Scientist: The target, a cytochrome c biogenesis protein from Burkholderiales or one domain of it, is: MTKHFFRMMHTRHLFQCFIVMAFAWAAFAHAEPTLLEPDQAFQVKVQQRHNDDVTAHFTIADNYYLYRDRMRIAVKDSPGVVIQSVRFPAGIMKQDPNFGRMEIYKNGVVVNIVLKRPAGTQKVTLVTDYQGCEEKTGVCYPPMQKAHTLTLKN

The starting minibinder is: SSNEAIIELLKEMFRETIKEDKENIEEAKKEMMEIMLGFFNLDLSEEEKEELKELMYYIKMFQKEIALYKAIIKQL

Folding the sequences together gives this model.
Amino acid sequence: MTKHFFRMMHTRHLFQCFIVMAFAWAAFAHAEPTLLEPDQAFQVKVQQRHNDDVTAHFTIADNYYLYRDRMRIAVKDSPGVVIQSVRFPAGIMKQDPNFGRMEIYKNGVVVNIVLKRPAGTQKVTLVTDYQGCEEKTGVCYPPMQKAHTLTLKN
Amino acid sequence: SSNEAIIELLKEMFRETIKEDKENIEEAKKEMMEIMLGFFNLDLSEEEKEELKELMYYIKMFQKEIALYKAIIKQL
């Protein structure tokens, strides 16, 4: 799949390198925005509010959005701990050029999680899955997964 | 003058490369979407995740080339 892009890039760059060298220093001063790195485009922090109430706060860069239907939260390696509920706020309906109507989040979203845990539970690991795109280019990022280990207070 | 003709030839060559880069970006986006099954399945293999990262790398490289050639055309 990606091998033809590699050959195409390599072959064309060898051919064009001669021409571009004459202008490279003149164009060097122009910084054009590129796609953000995944962790710059989308950030998530998971925090205990109190008792069994946990929030996942997603920060979404300008011109980026997350798909509601691609967000999942799960418990990992935490015996006896289960998610009792996950509340996603209402998003915005977007007519996606490639996929039709999709519910999305822009700028940020806070997801509310209620845990159920055995007495004396001191730690929980939550895993967040999410996926989003850059709006101007229509480039969608690969799915992201982040683990969050919380030391629970009572 | 002959200098102006050469400059215009170079500009047109850069515009054609920009056009090709835009087409390659769209093809890479289609390949990424095919791998992701139109956002219905999040359970991608590690191999599929790596292929998506490679496609993203090529999109970024094409975008950088477009930006560079646009800047050169503007200065010529």

Where do they meet?

Colleague: The binder's two helices and connecting loop cover the target's N-terminal helix, its Leu35 to Glu37 loop, Arg70, and its Thr137 to Pro143 loop. Every structure and outcome here is computed, with nothing measured in a lab.

Scientist: Binder Met33 touches target Phe99 and Cys140, while binder loop residues Phe39, Phe40 and Leu42 gather around target Arg70. How would you classify Met33 to Glu with all three loop residues changed to Lys?

Colleague: Detrimental to predicted affinity, with no reliable pose. Replacing four hydrophobic side chains with charges may cost packing, but no single substitution can be blamed.

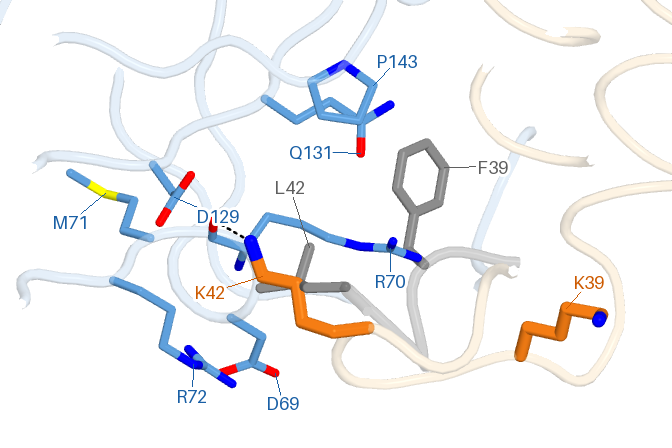
Leu42 to Lys and Phe39 to Lys near target Arg70, Arg72 and Pro143, with old side chains gray, new ones orange and target residues blue. Only one of the repeated predictions is pictured each time, with dashes for its possible hydrogen bonds; some don't hold up in repeat predictions, and the text doesn't count them.

Scientist: Binder Phe14 touches target Ile19, and binder Ala28 and Tyr58 share target Phe5. Is changing all three to Val expected to enhance or reduce affinity?

Colleague: Neither is expected, so the start stays. No valine holds a steady contact, suggesting the original contacts are dispensable.

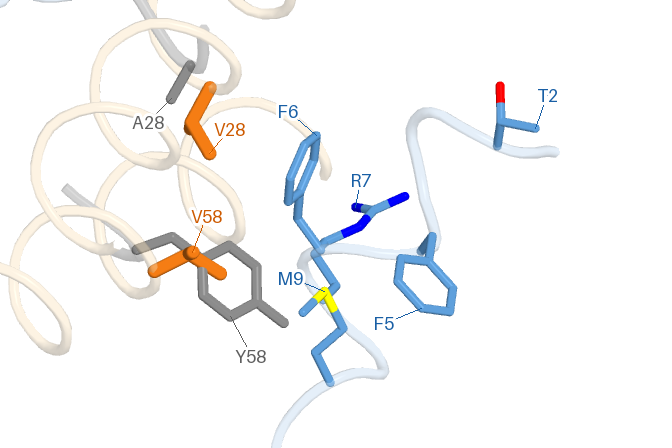
Tyr58 to Val and Ala28 to Val near target Phe5, Phe6 and Met9.

Scientist: Ile59, in the binder's second helix, rests on target Val139. Does Ile59 to Tyr strengthen binding?

Colleague: No, predicted binding gets far weaker, and the pose is uncertain. The aromatic ring probably needs more room than this spot offers.

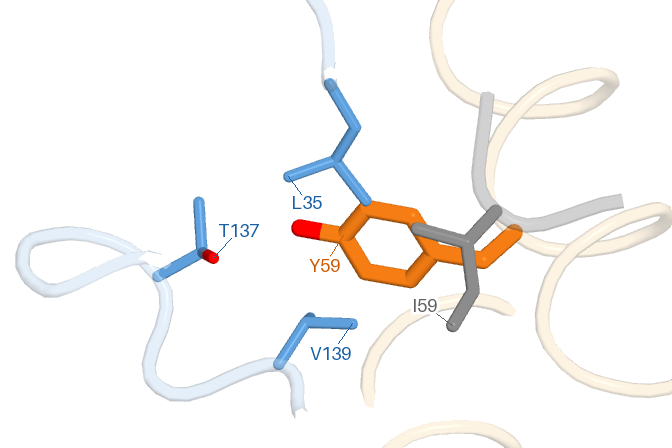
Ile59 to Tyr near target Leu35, Thr137 and Val139.

Scientist: Binder Phe14 touches target Ile19; binder Glu20 grazes target Arg12, with which binder Glu65 forms a salt bridge. Classify Phe14 to Leu, Glu20 to Tyr and Glu65 to Lys.

Colleague: Predicted to be detrimental, without a dependable pose. Removing two acids and adding a positive charge beside that arginine may be unfavorable.

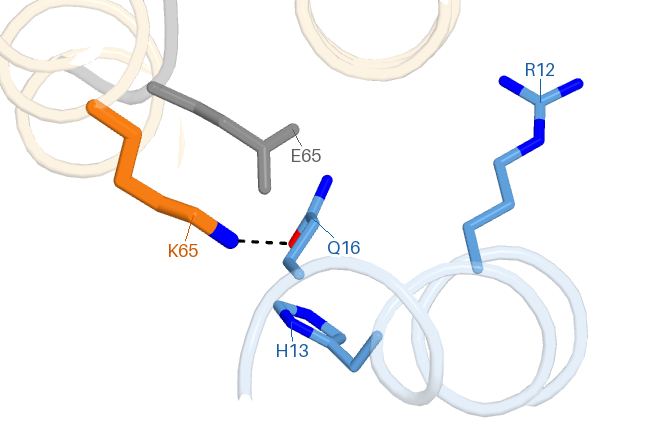
Glu65 to Lys near target Arg12, His13 and Gln16.

Scientist: Binder Ala71 meets target His30. Is Ala71 to Leu expected to raise or lower affinity?

Colleague: It is expected to do neither. Leucine also reaches target Ala27, but that extra contact apparently adds little.

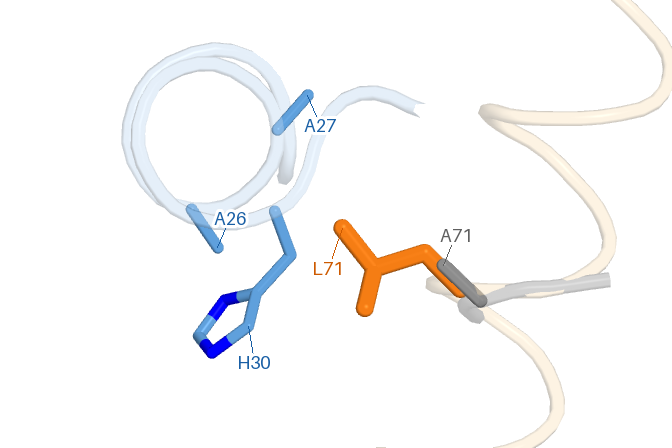
Ala71 to Leu near target Ala26, Ala27 and His30.

Scientist: Binder Glu20 and Phe40 brush target Arg12 and Arg70 respectively, and binder Leu52 lies against target Pro142. Do Glu20 to Trp, Phe40 to Glu and Leu52 to Tyr strengthen binding?

Colleague: No, modelled binding weakens, and the start remains the running best. Crowding at the proline is possible, though there is no trustworthy pose to show it.

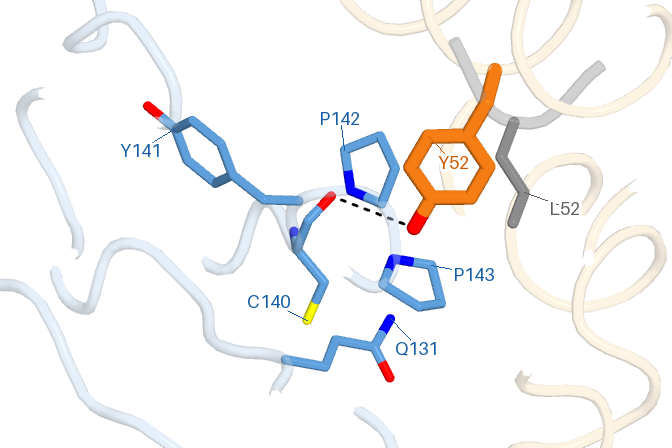
Leu52 to Tyr near target Tyr141, Pro142 and Pro143.

Scientist: Binder Lys60 touches target Leu35 and pairs with target Glu37. Binder Asn41 and Gln75 only skim the target, and Lys74 has no steady partner. Classify Asn41 to Lys, Lys60 to Arg, Lys74 to Ala and Gln75 to Met.

Colleague: Predicted to be enhancing, so all four carry forward. Arg60 keeps both contacts, Met75 meets target Ala26, and binder Gln63 gains a hydrogen bond to the target's Leu35 backbone. A better fit along that loop may help, but the credit cannot be divided.

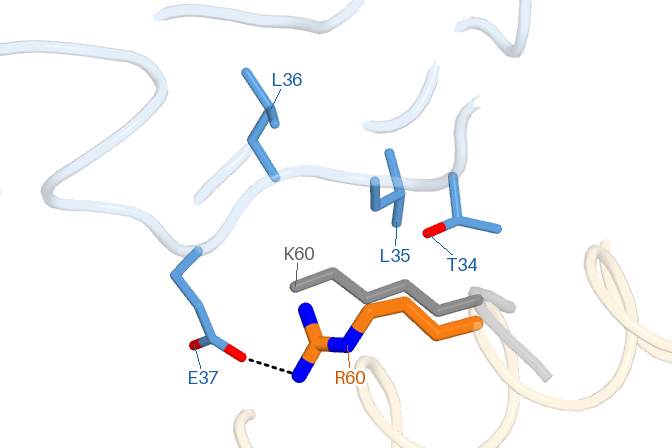
Lys60 to Arg near target Leu35, Leu36 and Glu37.

Scientist: Binder Phe39 lies against target Arg70, Phe99 and Gln131, and its backbone hydrogen-bonds to that arginine. Is Phe39 to Lys alone expected to enhance or reduce affinity?

Colleague: Expected to enhance it greatly, giving a new running best. The backbone bond survives, while binder Met32, Met33 and Met36 gain contacts with target Pro142, Phe99 and Pro143 respectively. Removing the ring may let the first helix settle closer. The earlier group containing this substitution gave no sign of that benefit.

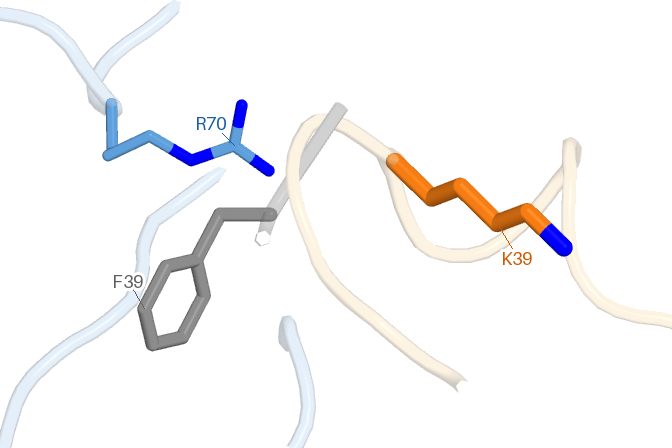
Phe39 to Lys near target Arg70, with the old binder laid onto the new pose.

Scientist: Binder Met36, Leu44 and Met56 cover the target's Val139 to Pro143 stretch, and binder Arg60 holds target Leu35 to Glu37. Do Met36 to Leu, Leu44 to Arg, Met56 to Lys and Arg60 to Trp strengthen binding?

Colleague: No, predicted binding is much weaker, with no clear placement. Likely causes are charges entering a hydrophobic patch and tryptophan's inability to form the salt bridge.

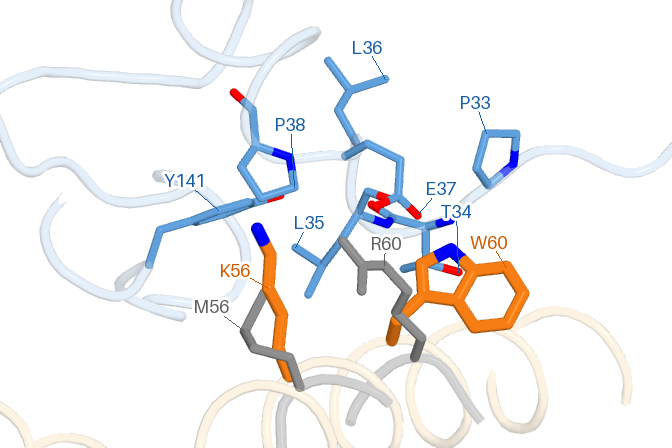
Arg60 to Trp and Met56 to Lys, laid onto the earlier pose, near target Leu35, Glu37 and Tyr141.

Scientist: Binder Phe14 now grazes target Val20, binder Phe40 contacts target Arg70, Arg72 and Asp129, and binder Gln63 touches target Leu35. Classify Phe14 to Gln, Phe40 to Gly and Gln63 to Leu.

Colleague: Neutral in the prediction, and not kept. Gly40 loses its contacts and binder Lys39 its backbone bond, while Leu63 adds target Thr137. Gains and losses may cancel.

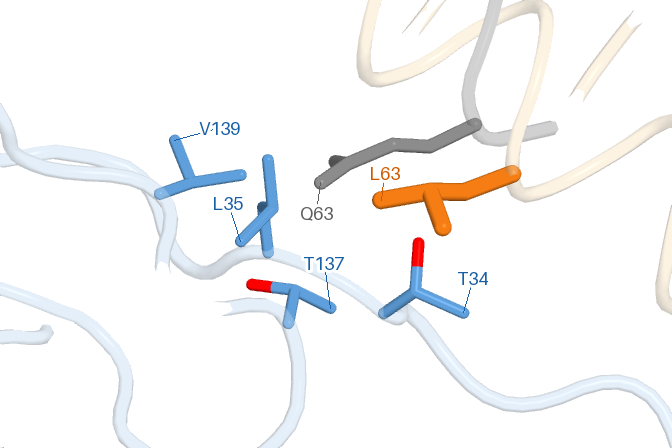
Gln63 to Leu near target Thr34, Leu35 and Thr137.

Scientist: Binder Phe40 and Arg60 sit as before, binder Leu44 touches target Pro143, and binder Lys64 brushes target Thr34. Are Phe40 to Ile, Leu44 to Tyr, Arg60 to Val and Lys64 to Arg expected to enhance or reduce affinity?

Colleague: Expected to reduce it sharply. Tyr44 gains hydrogen bonds to target Arg70 and Gln131, but Val60 loses the salt bridge and bonds to the target's backbone, and binder Met36 leaves target Tyr141 and Pro143. Those losses probably dominate.

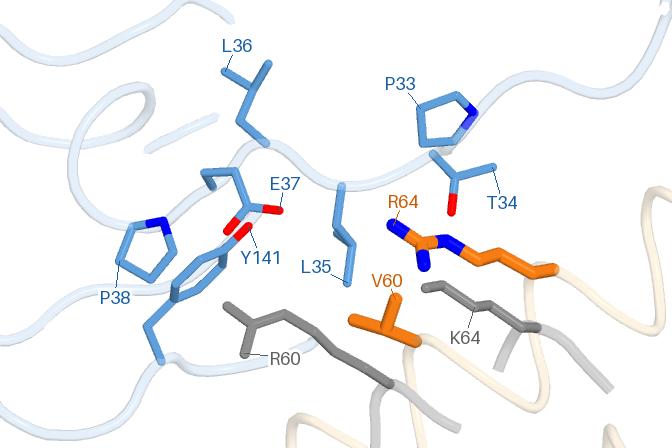
Arg60 to Val and Lys64 to Arg near target Thr34, Leu35 and Glu37.

Scientist: Glu31, in the binder's first helix, now has no steady target contact. Does Glu31 to Gln strengthen binding?

Colleague: Yes, predicted binding strengthens, and the substitution is kept. Gln31 has no steady partner either, so contacts do not explain the gain.

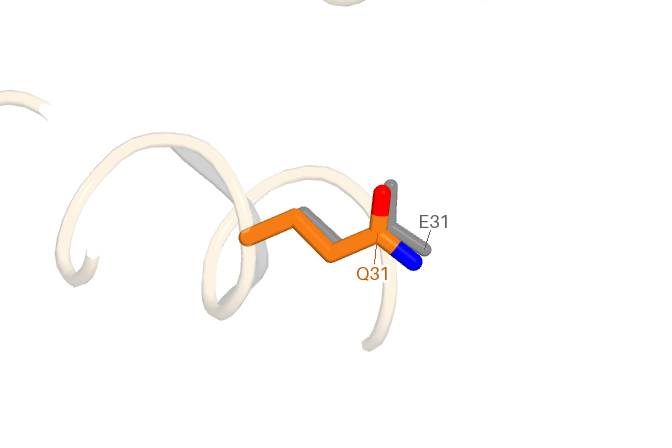
Glu31 to Gln, with no target residue close enough to draw.

Scientist: Binder Lys41 touches target Met144 and Gln145, binder Met56 contacts target Leu35, Val139 and Tyr141, and binder Ile72 lacks a steady partner. Classify Lys41 to His, Met56 to Leu and Ile72 to Ala.

Colleague: Predicted to be strongly detrimental. The binder shifts: His41 only skims target Arg70 and Arg72, Leu56 meets target Tyr141 and Pro142, and Ala72 touches target Phe23. Branched leucine may fit less well than flexible methionine, though losing the lysine's contacts could also matter.

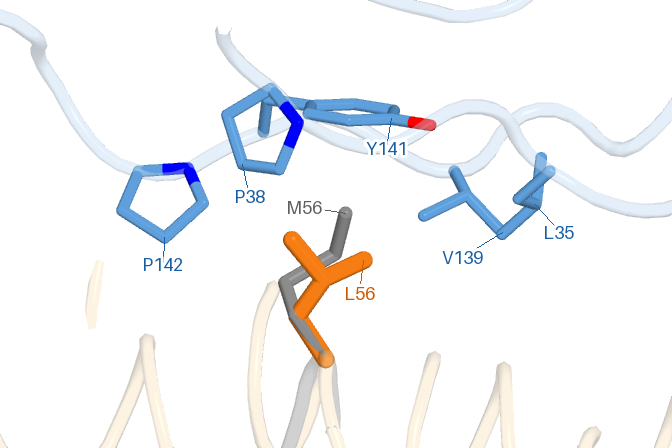
Met56 to Leu near target Leu35, Val139 and Tyr141, with the old binder laid onto the new pose.

Scientist: Binder Leu42 rests on target Gln145, while binder Glu65 and Ile72 have no steady contacts. Are Leu42 to Asp, Glu65 to Ser and Ile72 to Ala expected to raise or lower affinity?

Colleague: Expected to raise it, making this variant the running best. Asp42 hydrogen-bonds to that glutamine, and binder Gln63 to target Thr34, while Ser65 and Ala72 hardly reach the target. The new bonds plausibly help, but no substitution is isolated.

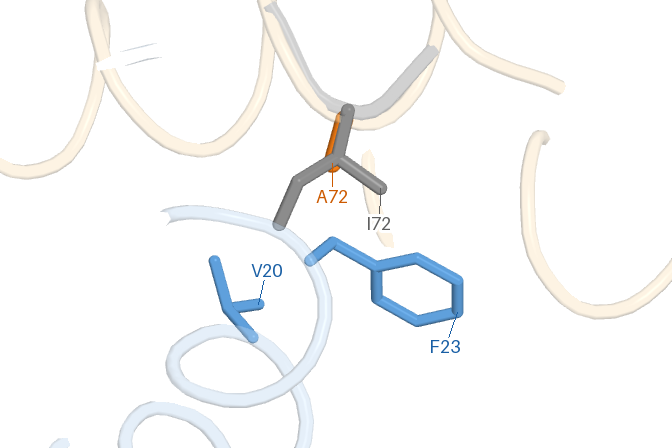
Ile72 to Ala near target Val20 and Phe23, with the old binder laid onto the new pose.

Scientist: Binder Met13 and Leu55 graze target Gln16 and Phe6 respectively, and binder Lys29 hydrogen-bonds to the target's Thr137 backbone. Do Met13 to Trp, Lys29 to Arg and Leu55 to Met strengthen binding?

Colleague: No, computed binding stays about the same, so they are not kept. In a shifted pose, Trp13 meets target Phe15 and Arg29 bonds to target Asn98 instead, apparently an even trade.

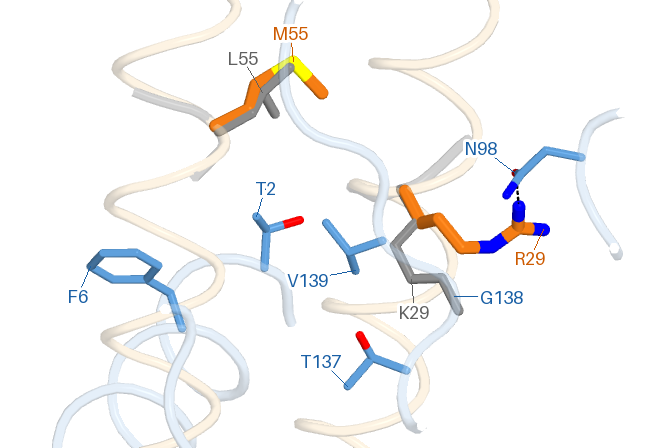
Lys29 to Arg and Leu55 to Met near target Phe6, Asn98 and Thr137.

Scientist: Binder Thr17 hydrogen-bonds to target Gln16. Classify Thr17 to Val.

Colleague: Predicted to be neutral, and not kept. Valine cannot make that bond, but the pose shifts and binder Asp21 gains a salt bridge to target Arg12, perhaps compensating.

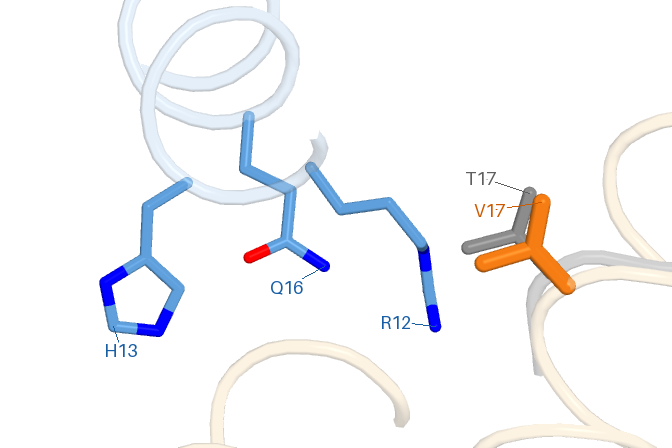
Thr17 to Val near target Arg12, His13 and Gln16.

Scientist: Which design is best overall?

Colleague: The one carrying Gln31, Lys39, Lys41, Asp42, Arg60, Ser65, Ala72, Ala74 and Met75. It is predicted to bind far better than the start, with a confidently modelled interface: SSNEAIIELLKEMFRETIKEDKENIEEAKKQMMEIMLGKFKDDLSEEEKEELKELMYYIRMFQKSIALYKAAIAML

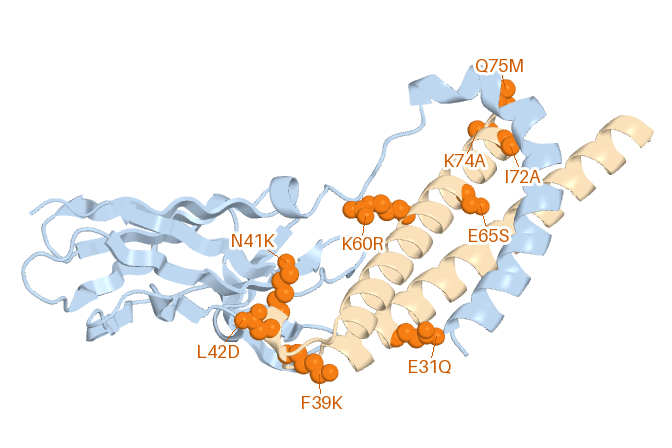
The final complex, with the target pale blue, the binder pale orange and side chains that differ from the start as orange spheres.

Scientist: What does this target want from a binder?

Colleague: The predictions favor hydrophobic cover of target Val139 to Pro143, supplied by binder Met32, Met33, Met36, Leu44, Leu52, Met56 and Ile59. Beside that patch, they favor a long positive side chain at binder position 60 to pair with target Glu37. In the binder's loop, lysine beats phenylalanine at 39, and polar residues at 41 and 42 appear to suit target Gln145. Several contacts along the target's N-terminal helix seem more negotiable.

The clearest thing to avoid is a bulky ring like tyrosine at binder position 59. Replacing binder Leu44 or Met56, or removing the charge at 60, also looks unfavorable, though that evidence comes only from combined substitutions.